Student: The target is ribosome-associated translation inhibitor RaiA from Ancylomarina: MKVNIQAVGFNADVKLEDFVNNRVNKLLKLDDDVTSVEVFLRAEKPSVVENKEVEIKFNIPGGDIFAQKQSKTFEEAVDLAADALKRQITKRKEKLRGK

The starting nanobody, numbered sequentially, is: EVQLVESGGGVVQPGGSLRLSCAASGFTISDYPMYWYRQAAGIERELIASIFRLWMTNYVDSVKGRFTISRDNSENTMYLQMNSLRAEDTGLYYCAKNKYGRAIEYFGNRVPVDVWGQGTLVTVSS

Modelled complex:
Amino acid sequence: MKVNIQAVGFNADVKLEDFVNNRVNKLLKLDDDVTSVEVFLRAEKPSVVENKEVEIKFNIPGGDIFAQKQSKTFEEAVDLAADALKRQITKRKEKLRGK
Amino acid sequence: EVQLVESGGGVVQPGGSLRLSCAASGFTISDYPMYWYRQAAGIERELIASIFRLWMTNYVDSVKGRFTISRDNSENTMYLQMNSLRAEDTGLYYCAKNKYGRAIEYFGNRVPVDVWGQGTLVTVSS
Repeated sequence: MKVNIQAVGFNADVKLEDFVNNRVNKLLKLDDDVTSVEVFLRAEKPSVVENKEVEIKFNIPGGDIFAQKQSKTFEEAVDLAADALKRQITKRKEKLRGK
Repeated sequence: EVQLVESGGGVVQPGGSLRLSCAASGFTISDYPMYWYRQAAGIERELIASIFRLWMTNYVDSVKGRFTISRDNSENTMYLQMNSLRAEDTGLYYCAKNKYGRAIEYFGNRVPVDVWGQGTLVTVSS
């Protein structure tokens, strides 16, 4: 499984990259059909209170899923995005089970 | 006033290319997710391509590898480059603006659009 993390306009440190990978890998355990994950991180202007932005896309045959969130920290934004993706994964798994 | 104006549609042979434009006014295009939809006769509008704030893109399977969404922030304009066109690509193409710029959850084709263009016609015929 390939997780591609791009920090737009800055250099993400190893701790942040490890945090992202850890949260994404927990979700990957819930859905075997994911072929790749793309993560974009950007810090907006310091004058914006919640200026840490995250976009995450899971590439899935037949229907990619996506979340965009922002918060005061990248870690909080990643957690919010992961929560949204978990809901989408859960809905997808329910549909596949035929319920 | 917020407006979207599409252009670039026309008649083209199968295998040909077209580039559609969507000029935005009244808002900054890079602040919002933006979309292309198409509508064939007798069918509901179909979301076919998306571009998000951080440049992430998404496409329906039927256009992946053939269509490319992009934007030019300095011109406040979004584009759809359509290559390898097929007869089934015939339809009215709309650009659309997401209602919200932030905190986006994307559930398949369920997105809250608040502004639509009037559409530009693409006809693919021999």

Every structure and effect on binding here comes from computer prediction, not measurement.

Valine in place of the binder's Leu54 would impair recognition of the target. True?

Tutor: True, predicted recognition is far poorer than for the starting design, which remains our reference. Leu54, in CDR2, rests against the target's Phe40, Arg42, Glu53 and Glu55, and its backbone hydrogen-bonds to Glu55. The mutant has no reliable pose; valine, one carbon shorter, may not reach across that patch.

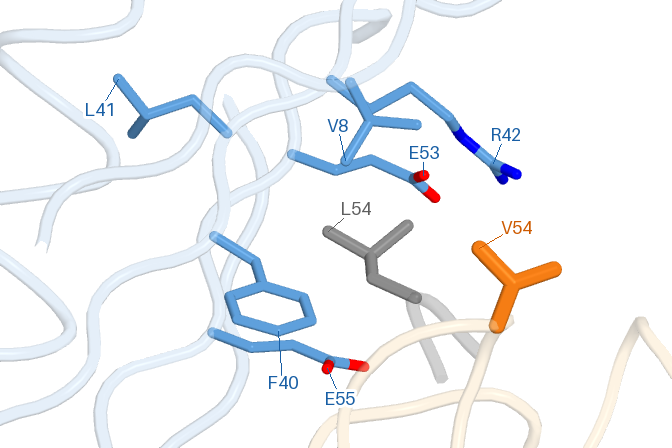
Valine (orange) in place of Leu54 (gray), laid onto the earlier pose, with target residues including Phe40 and Arg42 in blue. In every panel, a dashed line is a polar contact in that particular model; the text counts only contacts that most of the models share.

Student: Assess whether phenylalanine in place of Leu54 damages binding.

Tutor: It does; predicted binding suffers. The mutant cannot be placed with confidence, so its contacts are unknown. A broad, rigid ring may fit poorly where leucine meets the target's Phe40 and Arg42.

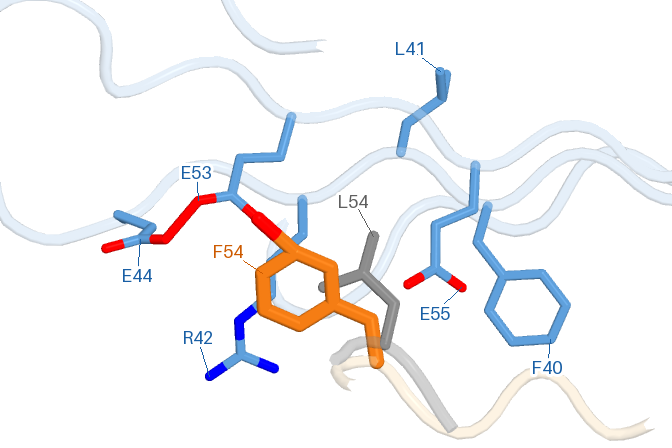
Phenylalanine in place of Leu54, with the target's Phe40, Arg42, Glu53 and Glu55.

Student: With tyrosine in place of Arg53, is the nanobody a worse binder than the reference?

Tutor: Yes, it is predicted to bind far worse. This CDR2 arginine forms salt bridges with the target's Glu44 and Glu53, despite the target's like-charged Arg42 nearby. Neutral tyrosine cannot form them, which may be why no dependable pose emerges.

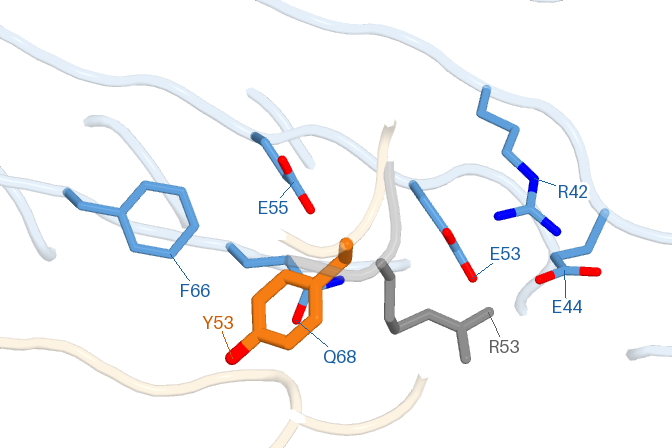
Tyrosine in place of Arg53, with the target's Arg42, Glu44 and Glu53.

Student: Say what aspartate in place of Thr57 does to the interaction.

Tutor: It greatly loosens the modelled interaction, leaving the pose uncertain. Thr57, in CDR2, hydrogen-bonds to the target's Lys57 through its backbone. Aspartate has the same backbone, so that contact doesn't explain the loss.

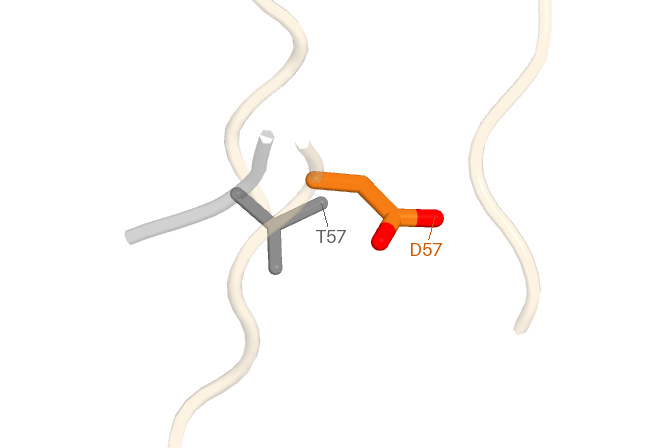
Aspartate in place of Thr57, with no target residue close enough to be drawn.

Student: With isoleucine in place of Leu54, does the nanobody bind more or less avidly?

Tutor: More avidly, by prediction, and this mutant becomes the reference. Isoleucine keeps leucine's contacts and adds the target's Val8. The binder's Trp55 also gains contact with target Phe40, and the binder's Met56 gains a backbone hydrogen bond to target Glu55. Leucine and isoleucine are the same size, so the benefit probably comes from shape.

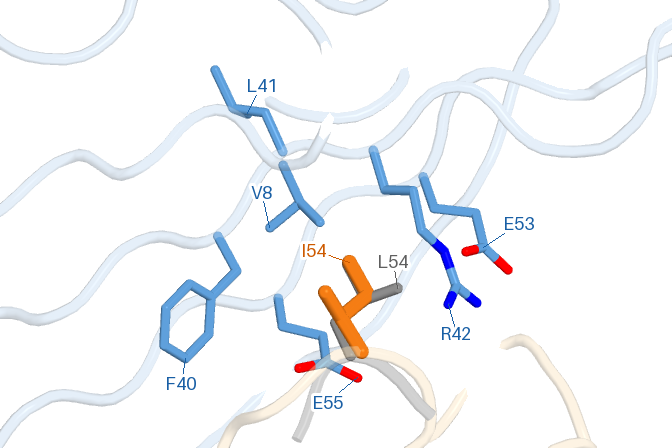
Isoleucine in place of Leu54, with the target's Val8, Phe40, Arg42 and Glu55.

Student: Glutamate in place of Arg53 would impair recognition. True?

Tutor: True, computed recognition falls sharply, and no trustworthy pose remains. The change puts a negative charge where arginine pairs with the target's Glu44 and Glu53, probably turning attraction into repulsion.

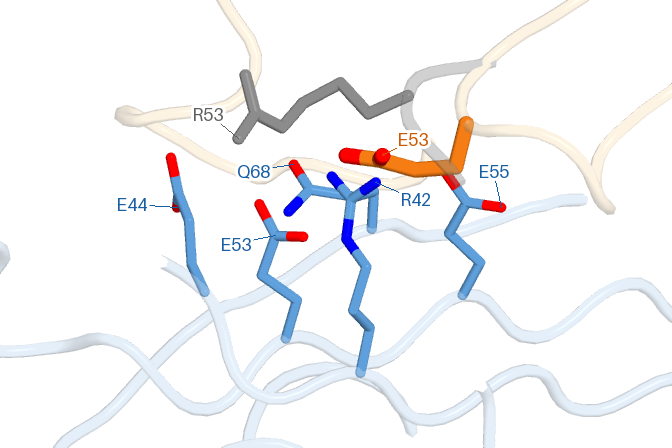
Glutamate in place of Arg53, laid onto the earlier pose, with the target's Arg42, Glu44 and Glu53.

Student: Assess whether tyrosine in place of Phe107 damages binding.

Tutor: It doesn't; predicted binding is about the same, and the reference keeps phenylalanine. This CDR3 ring lies against the target's Ile65, Gln88, Lys91 and Arg92, and tyrosine retains all but Lys91. The binder's Arg102 also loses its salt bridge to target Glu53, and the binder's Ile104 stops packing against target Gln68. These losses and the added hydroxyl appear to be tolerated.

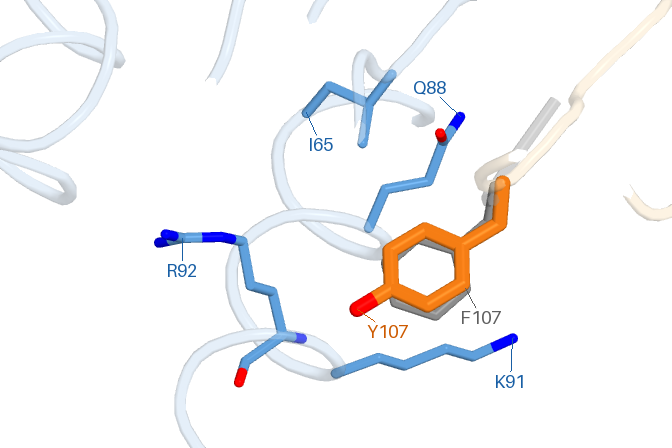
Tyrosine in place of Phe107, with the target's Ile65, Gln88, Lys91 and Arg92.

Student: Does tryptophan in place of Arg53 make a worse binder than the reference?

Tutor: Yes, it is expected to bind far worse, and its placement is unresolved. Tryptophan offers plenty of surface, but that apparently cannot replace a flexible, positive side chain reaching the target's Glu44 and Glu53.

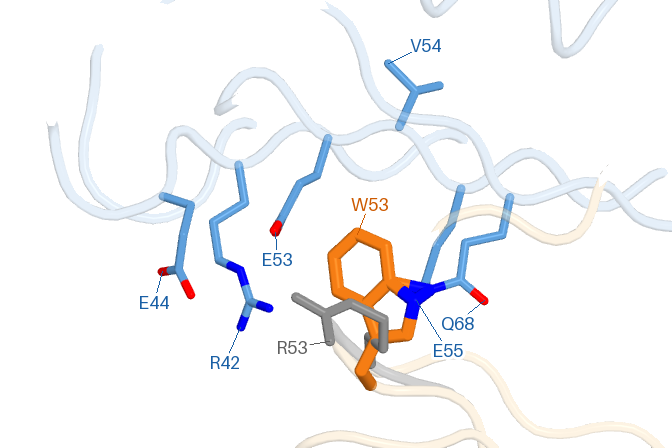
Tryptophan in place of Arg53, with the target's Glu44, Glu53 and Glu55.

Student: Now that the binder carries Ile54, say what tyrosine in place of Arg53 does.

Tutor: It loosens the predicted interaction severely, again without a reliable pose. The better fit next door does not seem to make up for losing arginine's salt bridges.

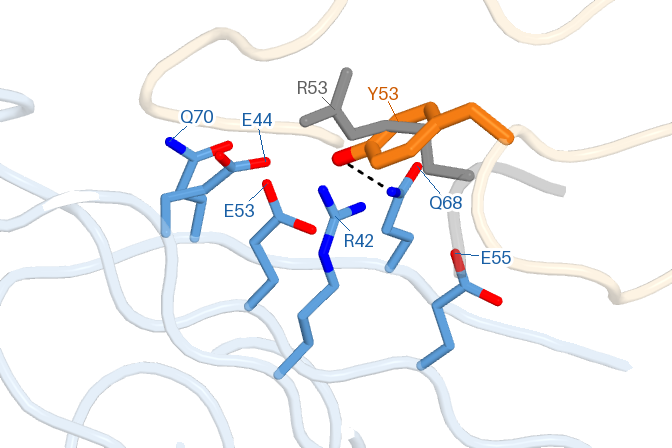
Tyrosine in place of Arg53, with the target's Glu44, Glu53, Gln68 and Gln70.

Student: With asparagine in place of Arg53, is binding more or less avid?

Tutor: Far less avid in the prediction, with no settled pose. Asparagine is polar, but short and neutral. Taken with the other changes here, this suggests that the target's glutamates call for positive charge, probably with long reach.

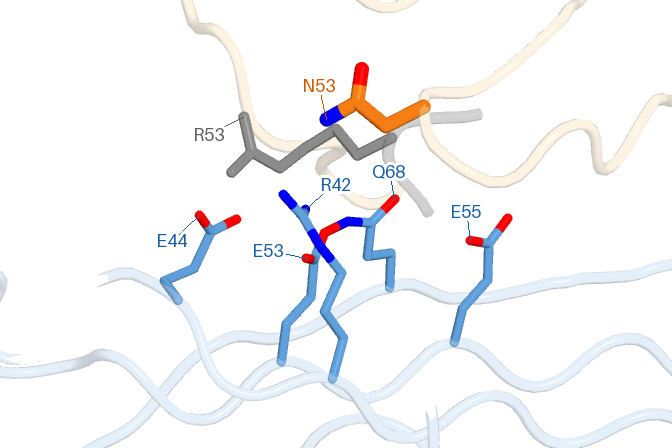
Asparagine in place of Arg53, with the target's Arg42, Glu44 and Glu53.

Student: Arginine in place of Phe52 would impair recognition. True?

Tutor: True, predicted recognition is badly impaired. Phe52, in CDR2, sits against the target's Phe66, which the binder's Met56, Ile104 and Tyr106 also touch. The mutant's contacts are uncertain, but a charged group probably suits this hydrophobic cluster poorly.

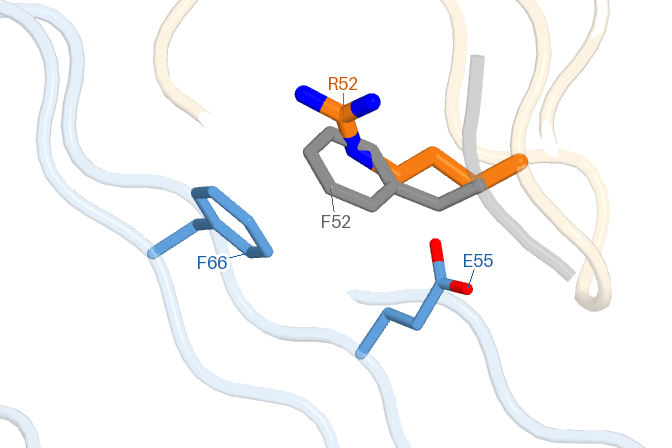
Arginine in place of Phe52, with the target's Glu55 and Phe66.

Student: Assess whether serine in place of Ile104 damages binding.

Tutor: It does; modelled binding suffers heavily, and no convincing pose emerges. Ile104, in CDR3, touches the target's Phe66 and Gln68 and pairs backbone to backbone with Gln68. Serine could in principle keep that hydrogen bond, so lost hydrophobic bulk is the likelier cause.

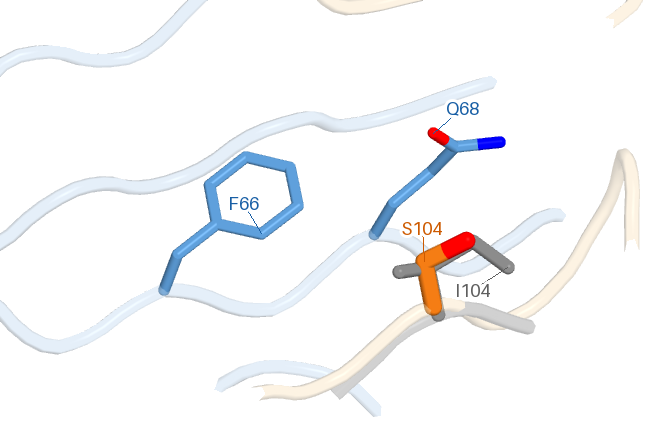
Serine in place of Ile104, with the target's Phe66 and Gln68.

Student: With glutamate in place of Ile54, is the nanobody a worse binder than the reference?

Tutor: Yes, far worse by prediction, with its position on the target unclear. Isoleucine covers the target's nonpolar Val8 and Phe40 and lies beside its Glu53 and Glu55. A carboxylate would probably match the first pair poorly and repel the second.

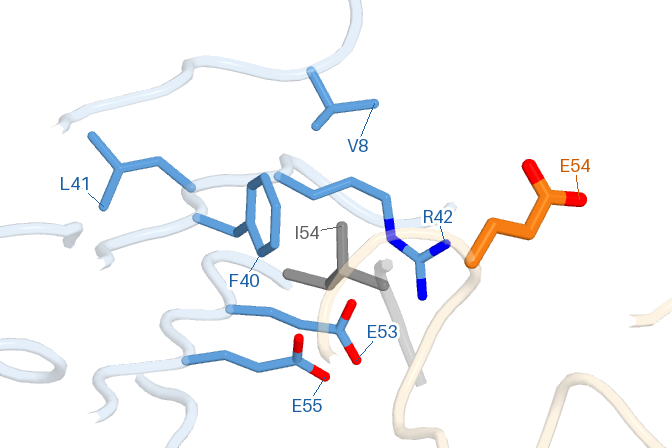
Glutamate in place of Ile54, laid onto the earlier pose, with the target's Val8, Phe40, Glu53 and Glu55.

Student: Say what glycine in place of Trp55 does to the interaction.

Tutor: It tightens the predicted interaction greatly, making this mutant the reference. The CDR2 tryptophan leans on the target's Val8 and Phe40. Glycine gives that up but makes a backbone hydrogen bond to target Glu55, while the binder's Ile54 gains contact with target Val54. Less bulk and more backbone freedom may let the loop settle closer to the target's strand.

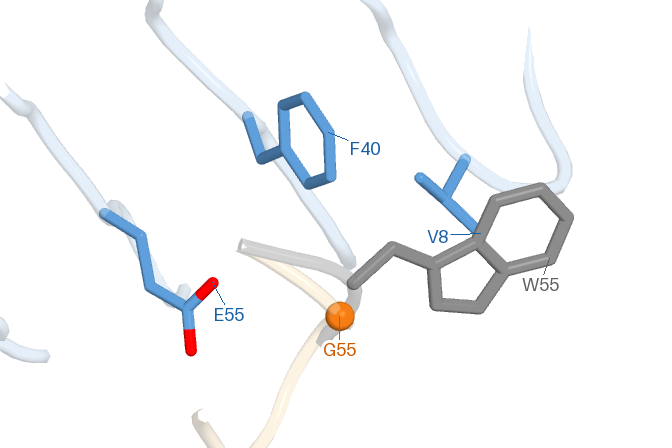
Glycine in place of Trp55, with the target's Val8, Phe40 and Glu55.

Student: With serine in place of Asn58, does the nanobody bind more or less avidly?

Tutor: More avidly, the prediction suggests, so serine joins the reference. Asn58, in CDR2, rests against the target's Lys57 and Asp64. Serine trades that packing for a hydrogen bond to Asp64, its short side chain perhaps holding the hydroxyl at a suitable distance.

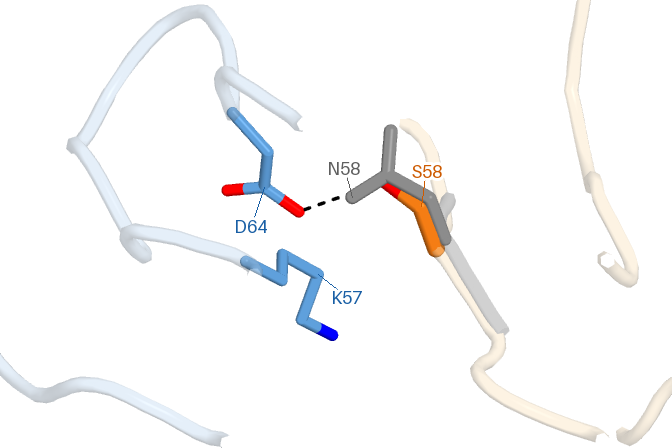
Serine in place of Asn58, with the target's Lys57 and Asp64.

Student: Arginine in place of Ser58 would impair recognition. True?

Tutor: True, computed recognition is much poorer, so serine stays. Arginine still touches the target's Asp64, but hydrogen-bonds to its backbone and forms no salt bridge. It may be too long for this spot, and its charge may be unwelcome near the target's Lys57.

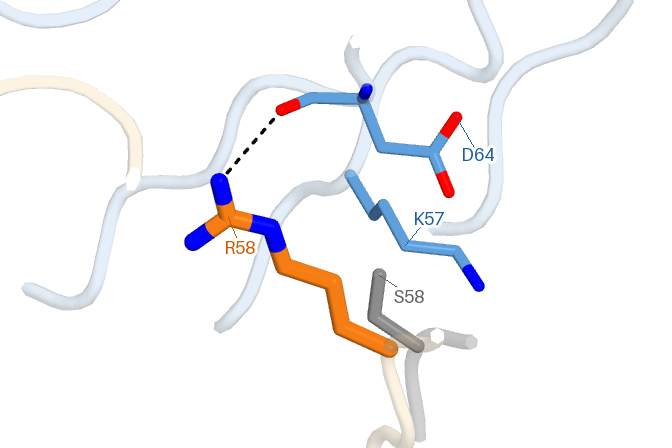
Arginine in place of Ser58, with the target's Lys57 and Asp64.

Student: Which design is best overall?

Tutor: The one with isoleucine in place of Leu54, glycine in place of Trp55 and serine in place of Asn58, predicted to bind far better than the start: EVQLVESGGGVVQPGGSLRLSCAASGFTISDYPMYWYRQAAGIERELIASIFRIGMTSYVDSVKGRFTISRDNSENTMYLQMNSLRAEDTGLYYCAKNKYGRAIEYFGNRVPVDVWGQGTLVTVSS

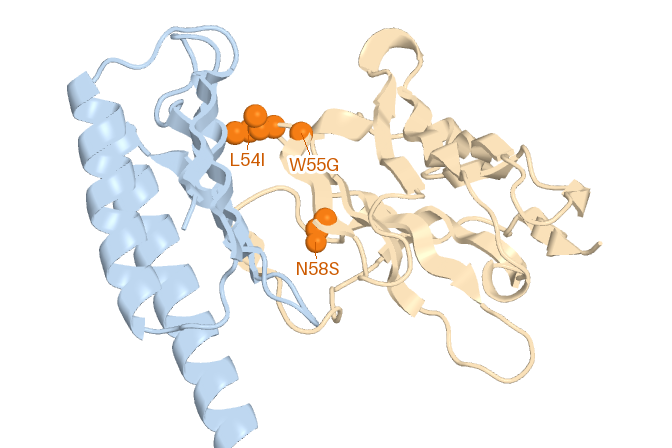
The final complex, with the target pale blue, the binder pale orange and the side chains that differ from the start as orange spheres.

Student: What does this target want from a binder?

Tutor: The predictions favor CDR2 and CDR3 lying against the target's strands, with backbone hydrogen bonds to its Glu55, Lys57, Phe66 and Gln68. In CDR2, they favor phenylalanine at 52 against target Phe66, arginine at 53 for target Glu44 and Glu53, isoleucine at 54 over target Val8 and Phe40, glycine at 55, threonine over aspartate at 57, and a small hydrogen-bonding serine at 58 for target Asp64.

In CDR3, they favor hydrophobic isoleucine at 104 and accept phenylalanine or tyrosine at 107. The binder's Met56 and Tyr106 add packing, while its Arg102 and Glu105 add salt bridges, though no mutant tests these.

The changes to avoid, by these predictions, are removing the binder's positive charge at 53, making 54 smaller, aromatic or acidic, and introducing arginine at 52 or 58, aspartate at 57 or serine at 104.